# What does a bacterial carrier domain want from a nanobody?

The target is a carrier domain-containing protein from Bacteria.

Target sequence: MTKDDVFAAVKEVILDTLPDLDASLVTPERSLSELGANSVDRAEIVVSSMAALRVKASALELREAKNIGGLVDILHGKTEVRA

Starting binder, a nanobody numbered sequentially along the chain: QVQLVESGGGLVQAGGSLRLSCAVSGRISSILSMGWFRQAPGKEREFVATIFPIIDLPLYADSVKGRFTISRDTAKNMVFLQMNSLKIEDTALYYCAVLLLVPRGSRFRGGKAVYWGQGTQVTVSS

This is the structural model for those sequences.
Amino acid sequence: MTKDDVFAAVKEVILDTLPDLDASLVTPERSLSELGANSVDRAEIVVSSMAALRVKASALELREAKNIGGLVDILHGKTEVRA
Amino acid sequence: QVQLVESGGGLVQAGGSLRLSCAVSGRISSILSMGWFRQAPGKEREFVATIFPIIDLPLYADSVKGRFTISRDTAKNMVFLQMNSLKIEDTALYYCAVLLLVPRGSRFRGGKAVYWGQGTQVTVSS
């Protein structure tokens, strides 16, 4: 999968979890917190994104993401190593 | 069809403890989260605690941190809430909830579904 494909999938999950959010606000530079996601929303988005992409990442790895772009980079890396 | 059955509620004195249980049965797809919510009379339902099994992450409302512990039995699709140091303001109807990924025609872009139990009453007296 390309990084753009991963971003699109993650964006869909974000919009499903935060249904009142303007789609144009979902950019790699923004954090989920800035978009109004509380800690439960953020965990739900991450877990739903892993399920949608059929990849696994540890909580420790996921803590390294500072924004949506960082989350996408981590998940994209997981799509590249799965068999 | 998914069914949630709560148990373990009751009357307890302030400072006491209770353990809530929730059994999840039926056609269970991928579980995204399992958790507990509560509703006191005249108030909106509020988040208490949830666990995300894939990443083994428990999260708590600020009002219960340090007093409540969520856990699960992975073999039996059960989730538990250990409630210690109970306060009168913890009095509420406690609901179990699960969030499932529901693929539509084997597609992961299907919806998410929330299922609720009927609730179990917790009453804390002074």

Every structure and every verdict on binding below comes out of a computer model; none of it has been measured at the bench.

## 1. R107P

R107 sits in CDR3 of the binder. What happens when this long, charged side chain gives way to proline? By the score, almost nothing: the variant is level with the starting design, which stays the current lead. R107 has no lasting contact with the target, and P107 manages only a light touch on the target's A52. Little is lost and little gained, which probably explains the tie.

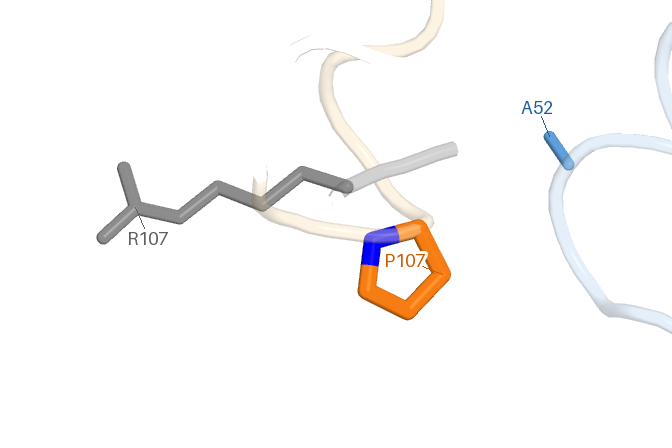
Close-up of R107P, the old binder laid onto the new pose, with the old side chain gray, the new one orange and the target's A52 blue. Dashes in these pictures mark polar contacts in a single prediction; only those that persist from model to model count as bonds in the text.

## 2. L57W

Now to CDR2. Does a much larger aromatic side chain help at position 57? Predicted binding is weaker, so L57W is dropped. L57 only grazes the target's A43, and W57 holds no steady contact at all. The lost touch is small, so the contacts account for the result only in part; perhaps the bulky ring is hard to accommodate here.

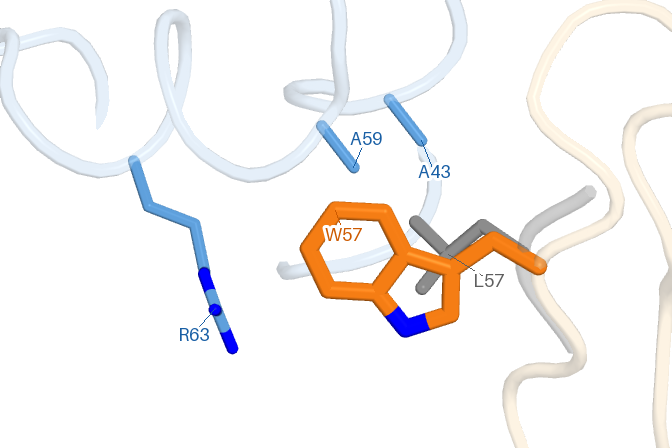
Close-up of L57W with the target's A43, A59 and R63.

## 3. F52K + R109N + K112S

What if three binder positions change together, F52 in CDR2 plus R109 and K112 in CDR3? The triple variant scores far below the current lead and is not kept. In the lead, F52 lies against the target's A43, E44 and V47, R109 forms a salt bridge with E12, and K112 pairs with E44 and hydrogen-bonds to T17. For the variant, the model settles on no reliable placement. Losing two positive charges that face acidic residues probably hurts, though the trio cannot be untangled.

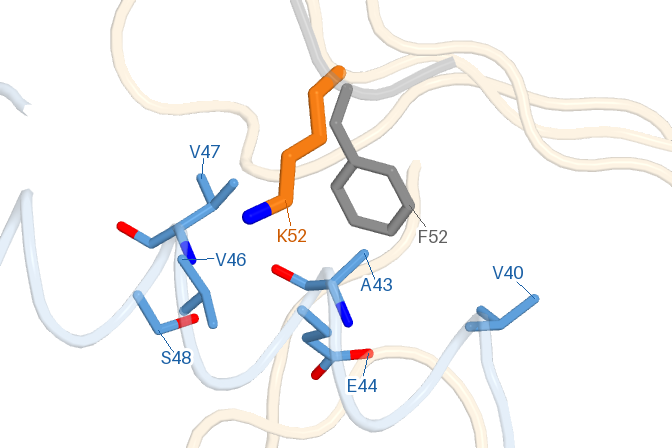
Close-up of F52K, the variant laid onto the earlier design's pose, with the target's V40, A43, E44, V46, V47 and S48.

## 4. L59K + F108Y + K112Y

Another trio: L59 in CDR2 becomes lysine, while F108 and K112 in CDR3 both become tyrosine. Can the complex absorb that? It is predicted to be strongly destabilized, and the lead stands. L59 rests on the target's V40, F108 lightly meets A52, and K112 makes the salt bridge to E44 and the hydrogen bond to T17. Again no dependable pose emerges. One likely contributor is the lysine, which brings charge to a spot beside a greasy valine, but no single substitution can be blamed.

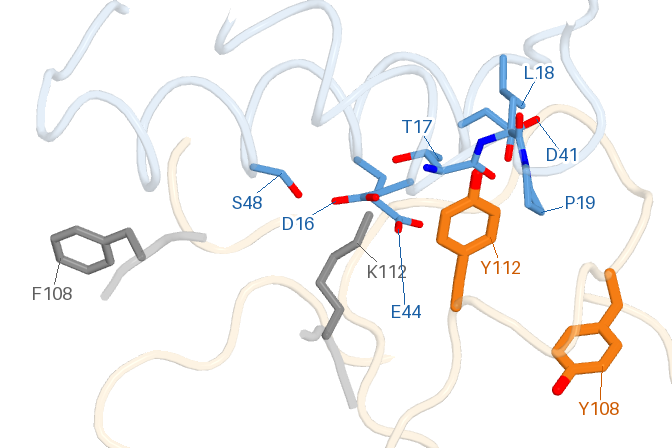
Close-up of K112Y and F108Y, the variant laid onto the earlier design's pose, with the target's D16, T17, L18, P19, D41, E44 and S48.

## 5. I54A

I54, in CDR2, is cut back to alanine. Is a smaller side chain a handicap? On the contrary, I54A is superior by the score and becomes the current lead. That may surprise you, because I54 sits firmly against the target's V47, whereas A54 makes only slight contact with V47 and M50. The contacts do not explain the gain. What the step does show is that filling more space at this position isn't automatically better.

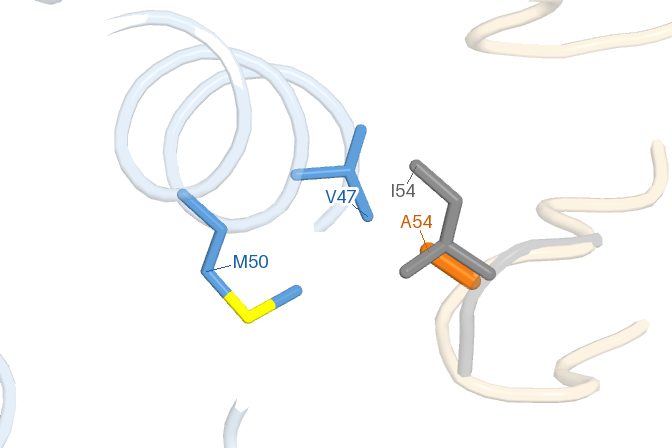
Close-up of I54A with the target's V47 and M50.

## 6. L59A

If trimming pays at 54, does it also pay at 59, in the same loop? No: L59A is predicted to diminish binding severely, and the lead keeps its leucine. L59 lies against the target's S39 and V40, while A59 keeps only a faint touch on V40. The binder's T50 loses its own contact with V40 as well. The likely reason is size, since alanine is too short to cover this nonpolar patch.

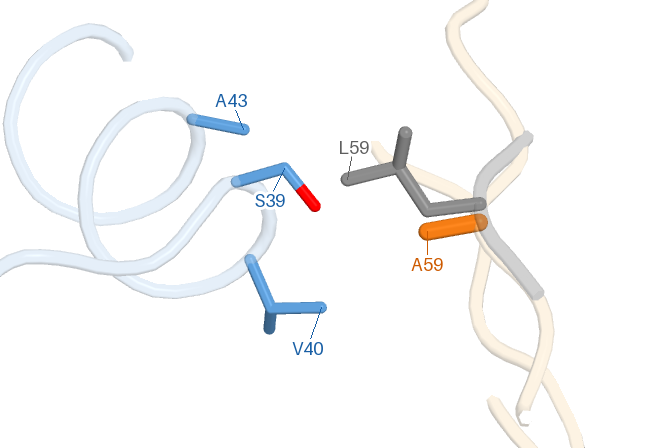
Close-up of L59A with the target's S39, V40 and A43.

## 7. L59I + R107P + G110V

Suppose 59 keeps its bulk but changes shape, from leucine to isoleucine, while R107P returns and G110 in CDR3 becomes valine. Is the combination an advance? It scores above the current lead, and all three substitutions are carried forward. I59 holds the same target residues as L59 did, S39 and V40, and P107 has no steady contact, just like R107 before it. V110, however, reaches A51 and A52, where G110 touched nothing, and L32 and K112 both gain contact with E44. The added nonpolar surface of V110 is a plausible source of the gain, but the three arrived together and the credit stays shared.

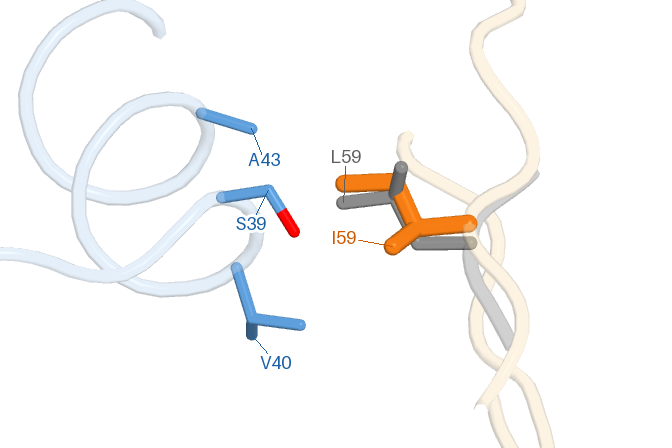
Close-up of L59I with the target's S39, V40 and A43.

## 8. A54I + I59L + L99T

Two of these substitutions restore the starting residues, at 54 and 59 in CDR2; the third puts threonine in place of L99 in CDR3. Does going back cost anything? The variant is inferior by the score, so the lead is unchanged. I54 regains its firm contact with the target's V47, yet L59 holds only V40 where I59 also held S39, and T99 lets go of E44. The reduced nonpolar contact at 59 and 99 may matter, but the responsibility cannot be divided from this step alone.

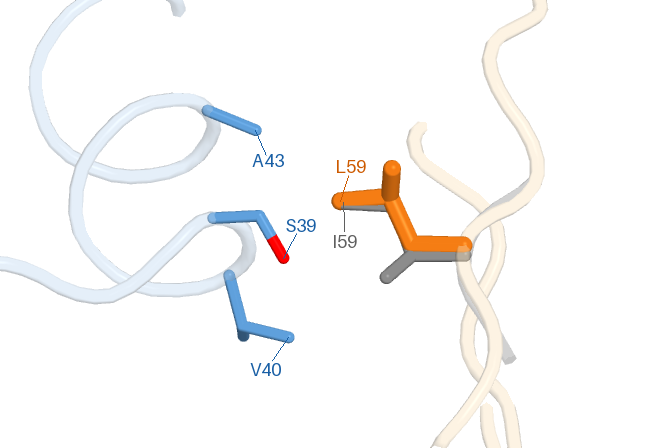
Close-up of I59L with the target's S39, V40 and A43.

## 9. G105P

What does a rigid proline do at G105, in CDR3? It leaves the score about where it was, and the lead is retained. Neither G105 nor P105 has a steady contact with the target. Elsewhere, the binder's L32 and K112 no longer press against E44. Since the score hardly moves, those particular contacts are probably not decisive.

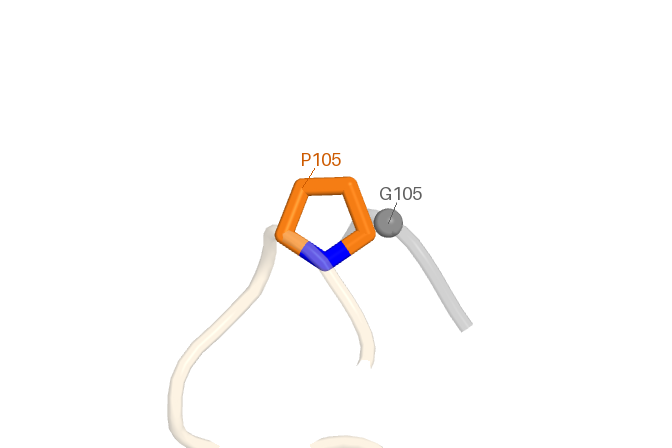
Close-up of G105P, with no target residue close enough to be drawn.

## 10. I28L + I59L + G105P

Here G105P comes back with two exchanges of isoleucine for leucine, at 28 in CDR1 and at 59 in CDR2. Are such similar side chains interchangeable? Apparently not, as predicted binding is weaker and the lead stays put. Positions 28 and 105 have no steady target contact before or after. L59 keeps V40 but loses S39, T50 lets go of V40, L32 of E44, and V110 of A51, while A54 gains a firmer hold on V47. Because G105P alone was neutral, suspicion falls on the two leucines, together or singly.

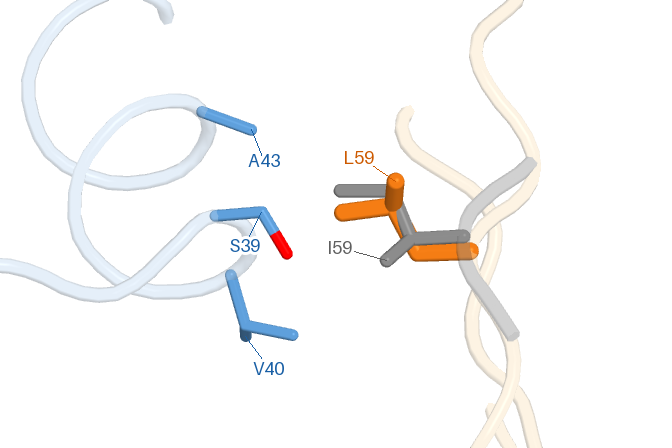
Close-up of I59L with the target's S39, V40 and A43.

## 11. S29L

S29 is a small polar residue in CDR1. Could a greasy leucine there find something to hold? The prediction is a large loss: S29L scores far below the lead and is discarded. S29 has no steady contact to lose, and the variant yields no trustworthy pose in which to look for a new one. The contacts therefore offer no explanation, only a warning that a residue away from the target can still matter.

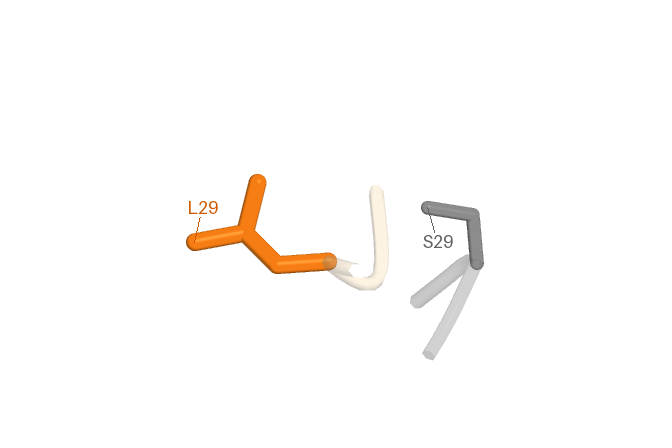
Close-up of S29L, the variant laid onto the earlier design's pose, with no target residue close enough to be drawn.

## 12. F52W + F108W + R109H

Would larger aromatics serve better than phenylalanine at 52 in CDR2 and 108 in CDR3, with histidine at 109 alongside? The complex is predicted to be far less stable, and the lead holds. W52 keeps A43, E44 and V47 but gives up V40. W108 loses M1 and L53, and H109 loses E12 along with the salt bridge. The whole binder shifts, and L32, T50 and V110 each drop a contact too, with E44, V40 and A51 in turn. The vanished charge pair at E12 is one likely cost among several.

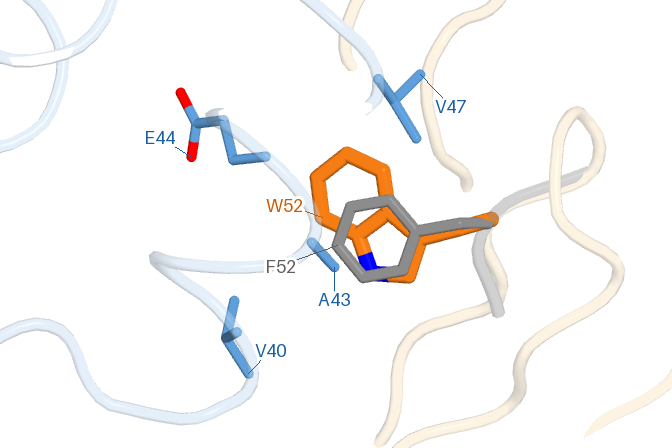
Close-up of F52W with the target's V40, A43, E44 and V47.

## 13. I55M + I59Q + K112R

K112R keeps a positive charge in CDR3, while I55M and I59Q alter two nonpolar positions in CDR2. Is keeping the charge enough? It is not: the trio is far inferior by the score, and the lead remains. I55 rests on the target's V47, I59 on S39 and V40, and K112 pairs with E44 and hydrogen-bonds to T17. None of these can be followed into the variant, whose pose is unreliable. Polar glutamine beside V40 is a reasonable suspect, but not a proven one.

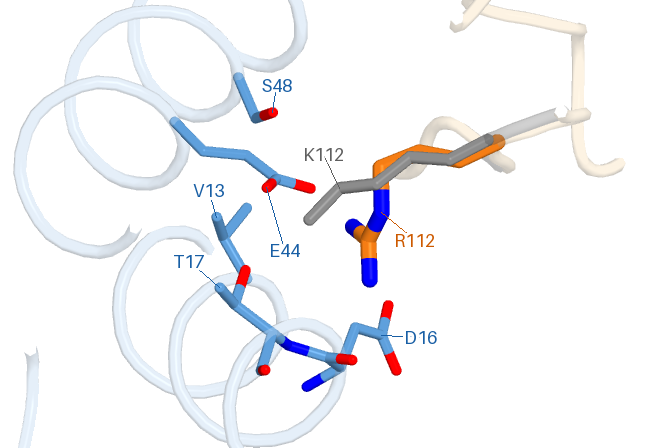
Close-up of K112R with the target's V13, D16, T17, E44 and S48.

## 14. F108V

Here F108 in CDR3 changes alone. Can a smaller nonpolar side chain do its work? Not fully, because F108V is predicted to weaken binding and is left behind. F108 lies against the target's M1 and L53, whereas V108 only brushes M1 and E12. L32 also loses E44, and V110 loses A51. Valine is probably too small to fill the space that the phenylalanine ring occupies.

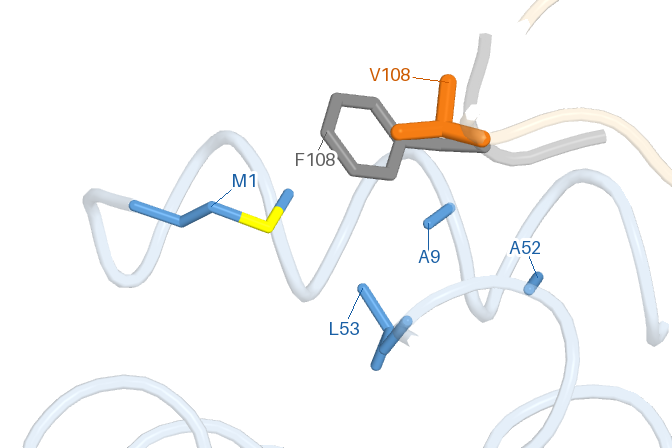
Close-up of F108V with the target's M1, A9, A52 and L53.

## 15. L32R + I59V + F108G

What if L32 in CDR1 becomes arginine, I59 in CDR2 loses a little bulk, and F108 in CDR3 loses its side chain altogether? Predicted binding is much weaker, and the lead survives. L32 touches the target's E44 and V47, I59 holds S39 and V40, and F108 covers M1 and L53. The variant has no pose firm enough to read. Removing the ring at 108 likely contributes, in keeping with the previous step, but the other two shares are unknown.

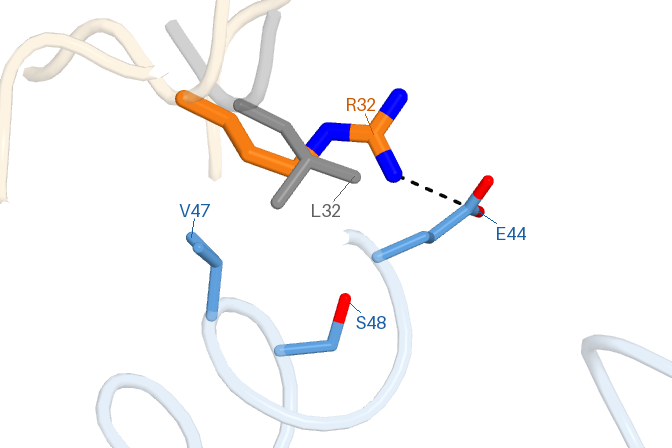
Close-up of L32R with the target's E44, V47 and S48.

## 16. L99T

L99T, seen earlier in company, now stands alone in CDR3. Does it matter by itself? Hardly: the score is about the same, and the lead keeps leucine. L99 rests against the target's E44, and T99 has no steady contact. An acidic residue is a poor partner for a greasy side chain, so little may be lost. This also makes L99T a less likely culprit in step 8, pointing back toward positions 54 and 59.

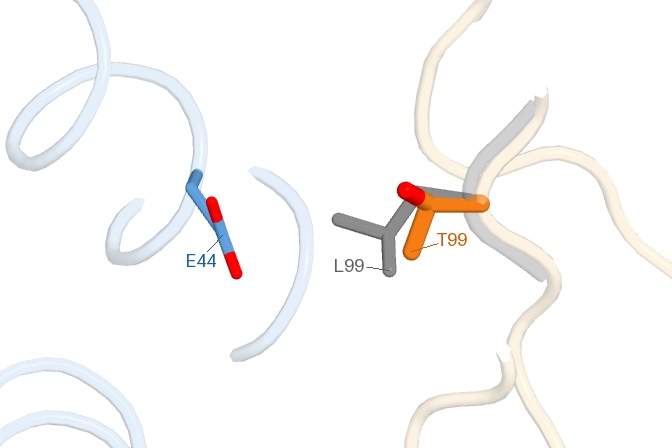
Close-up of L99T with the target's E44.

## 17. L57F + L99R + V110S

If E44 is acidic, why not offer it arginine at 99, together with phenylalanine at 57 in CDR2 and serine at 110 in CDR3? The variant nonetheless falls far below the lead and is not kept. R99 does form a salt bridge with E44. But S110 loses A51 and A52, F57 trades a slight touch on A43 for one on R63, T50 loses V40, and K112 no longer presses against E44, although A54 gains V47. One new charge pair evidently doesn't offset the rest, and the polar serine among alanines is a likely part of the cost.

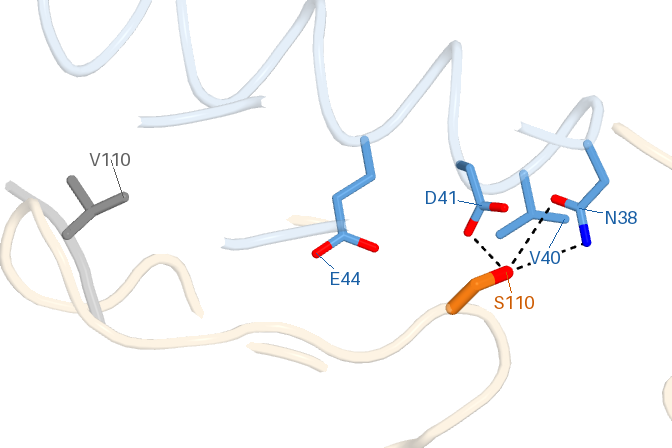
Close-up of V110S, the old binder laid onto the new pose, with the target's N38, V40, D41 and E44.

## What the target wants

The overall best is the lead from step 7, which carries I54A + L59I + R107P + G110V, and its predicted binding is far stronger than that of the starting design.

Final binder sequence: QVQLVESGGGLVQAGGSLRLSCAVSGRISSILSMGWFRQAPGKEREFVATIFPAIDLPIYADSVKGRFTISRDTAKNMVFLQMNSLKIEDTALYYCAVLLLVPRGSPFRVGKAVYWGQGTQVTVSS

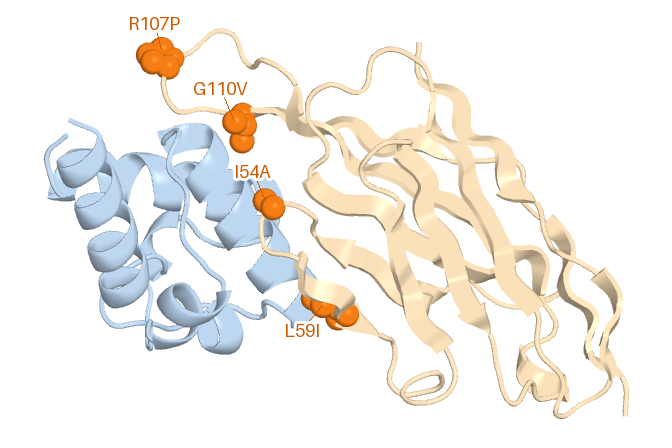
The whole final complex, target pale blue and binder pale orange, with the side chains that differ from the start as orange spheres.

So what do the predictions favor? First, a nonpolar side chain of real size at 59, against the target's S39 and V40. Alanine alone fails badly there, and isoleucine sits in the best design, though its edge over leucine was only ever seen in combinations. Next, phenylalanine at 108, over M1 and L53: valine alone is worse, and every other replacement failed in company.

F52 and I55 supply more nonpolar contact around V40, A43 and V47, and V110 adds A51 and A52. Keeping them is sensible, but their replacements were only tested alongside others. The same doubt covers the basic residues, R109 facing E12 and K112 facing E44 and T17. Every variant that altered either one was far worse, even with arginine at 112.

At 54, small is favored: alanine alone improves on isoleucine. Position 99 tolerates threonine, 105 tolerates proline, and 107 accepted proline in the starting design, so these are gentler places to vary.

What should you avoid? The predictions advise against tryptophan at 57 and leucine at 29, even though neither position has much contact to lose. Be wary, too, of judging a substitution by its contacts alone: I54A gains while touching less, and L99R gains a salt bridge in a variant that fails.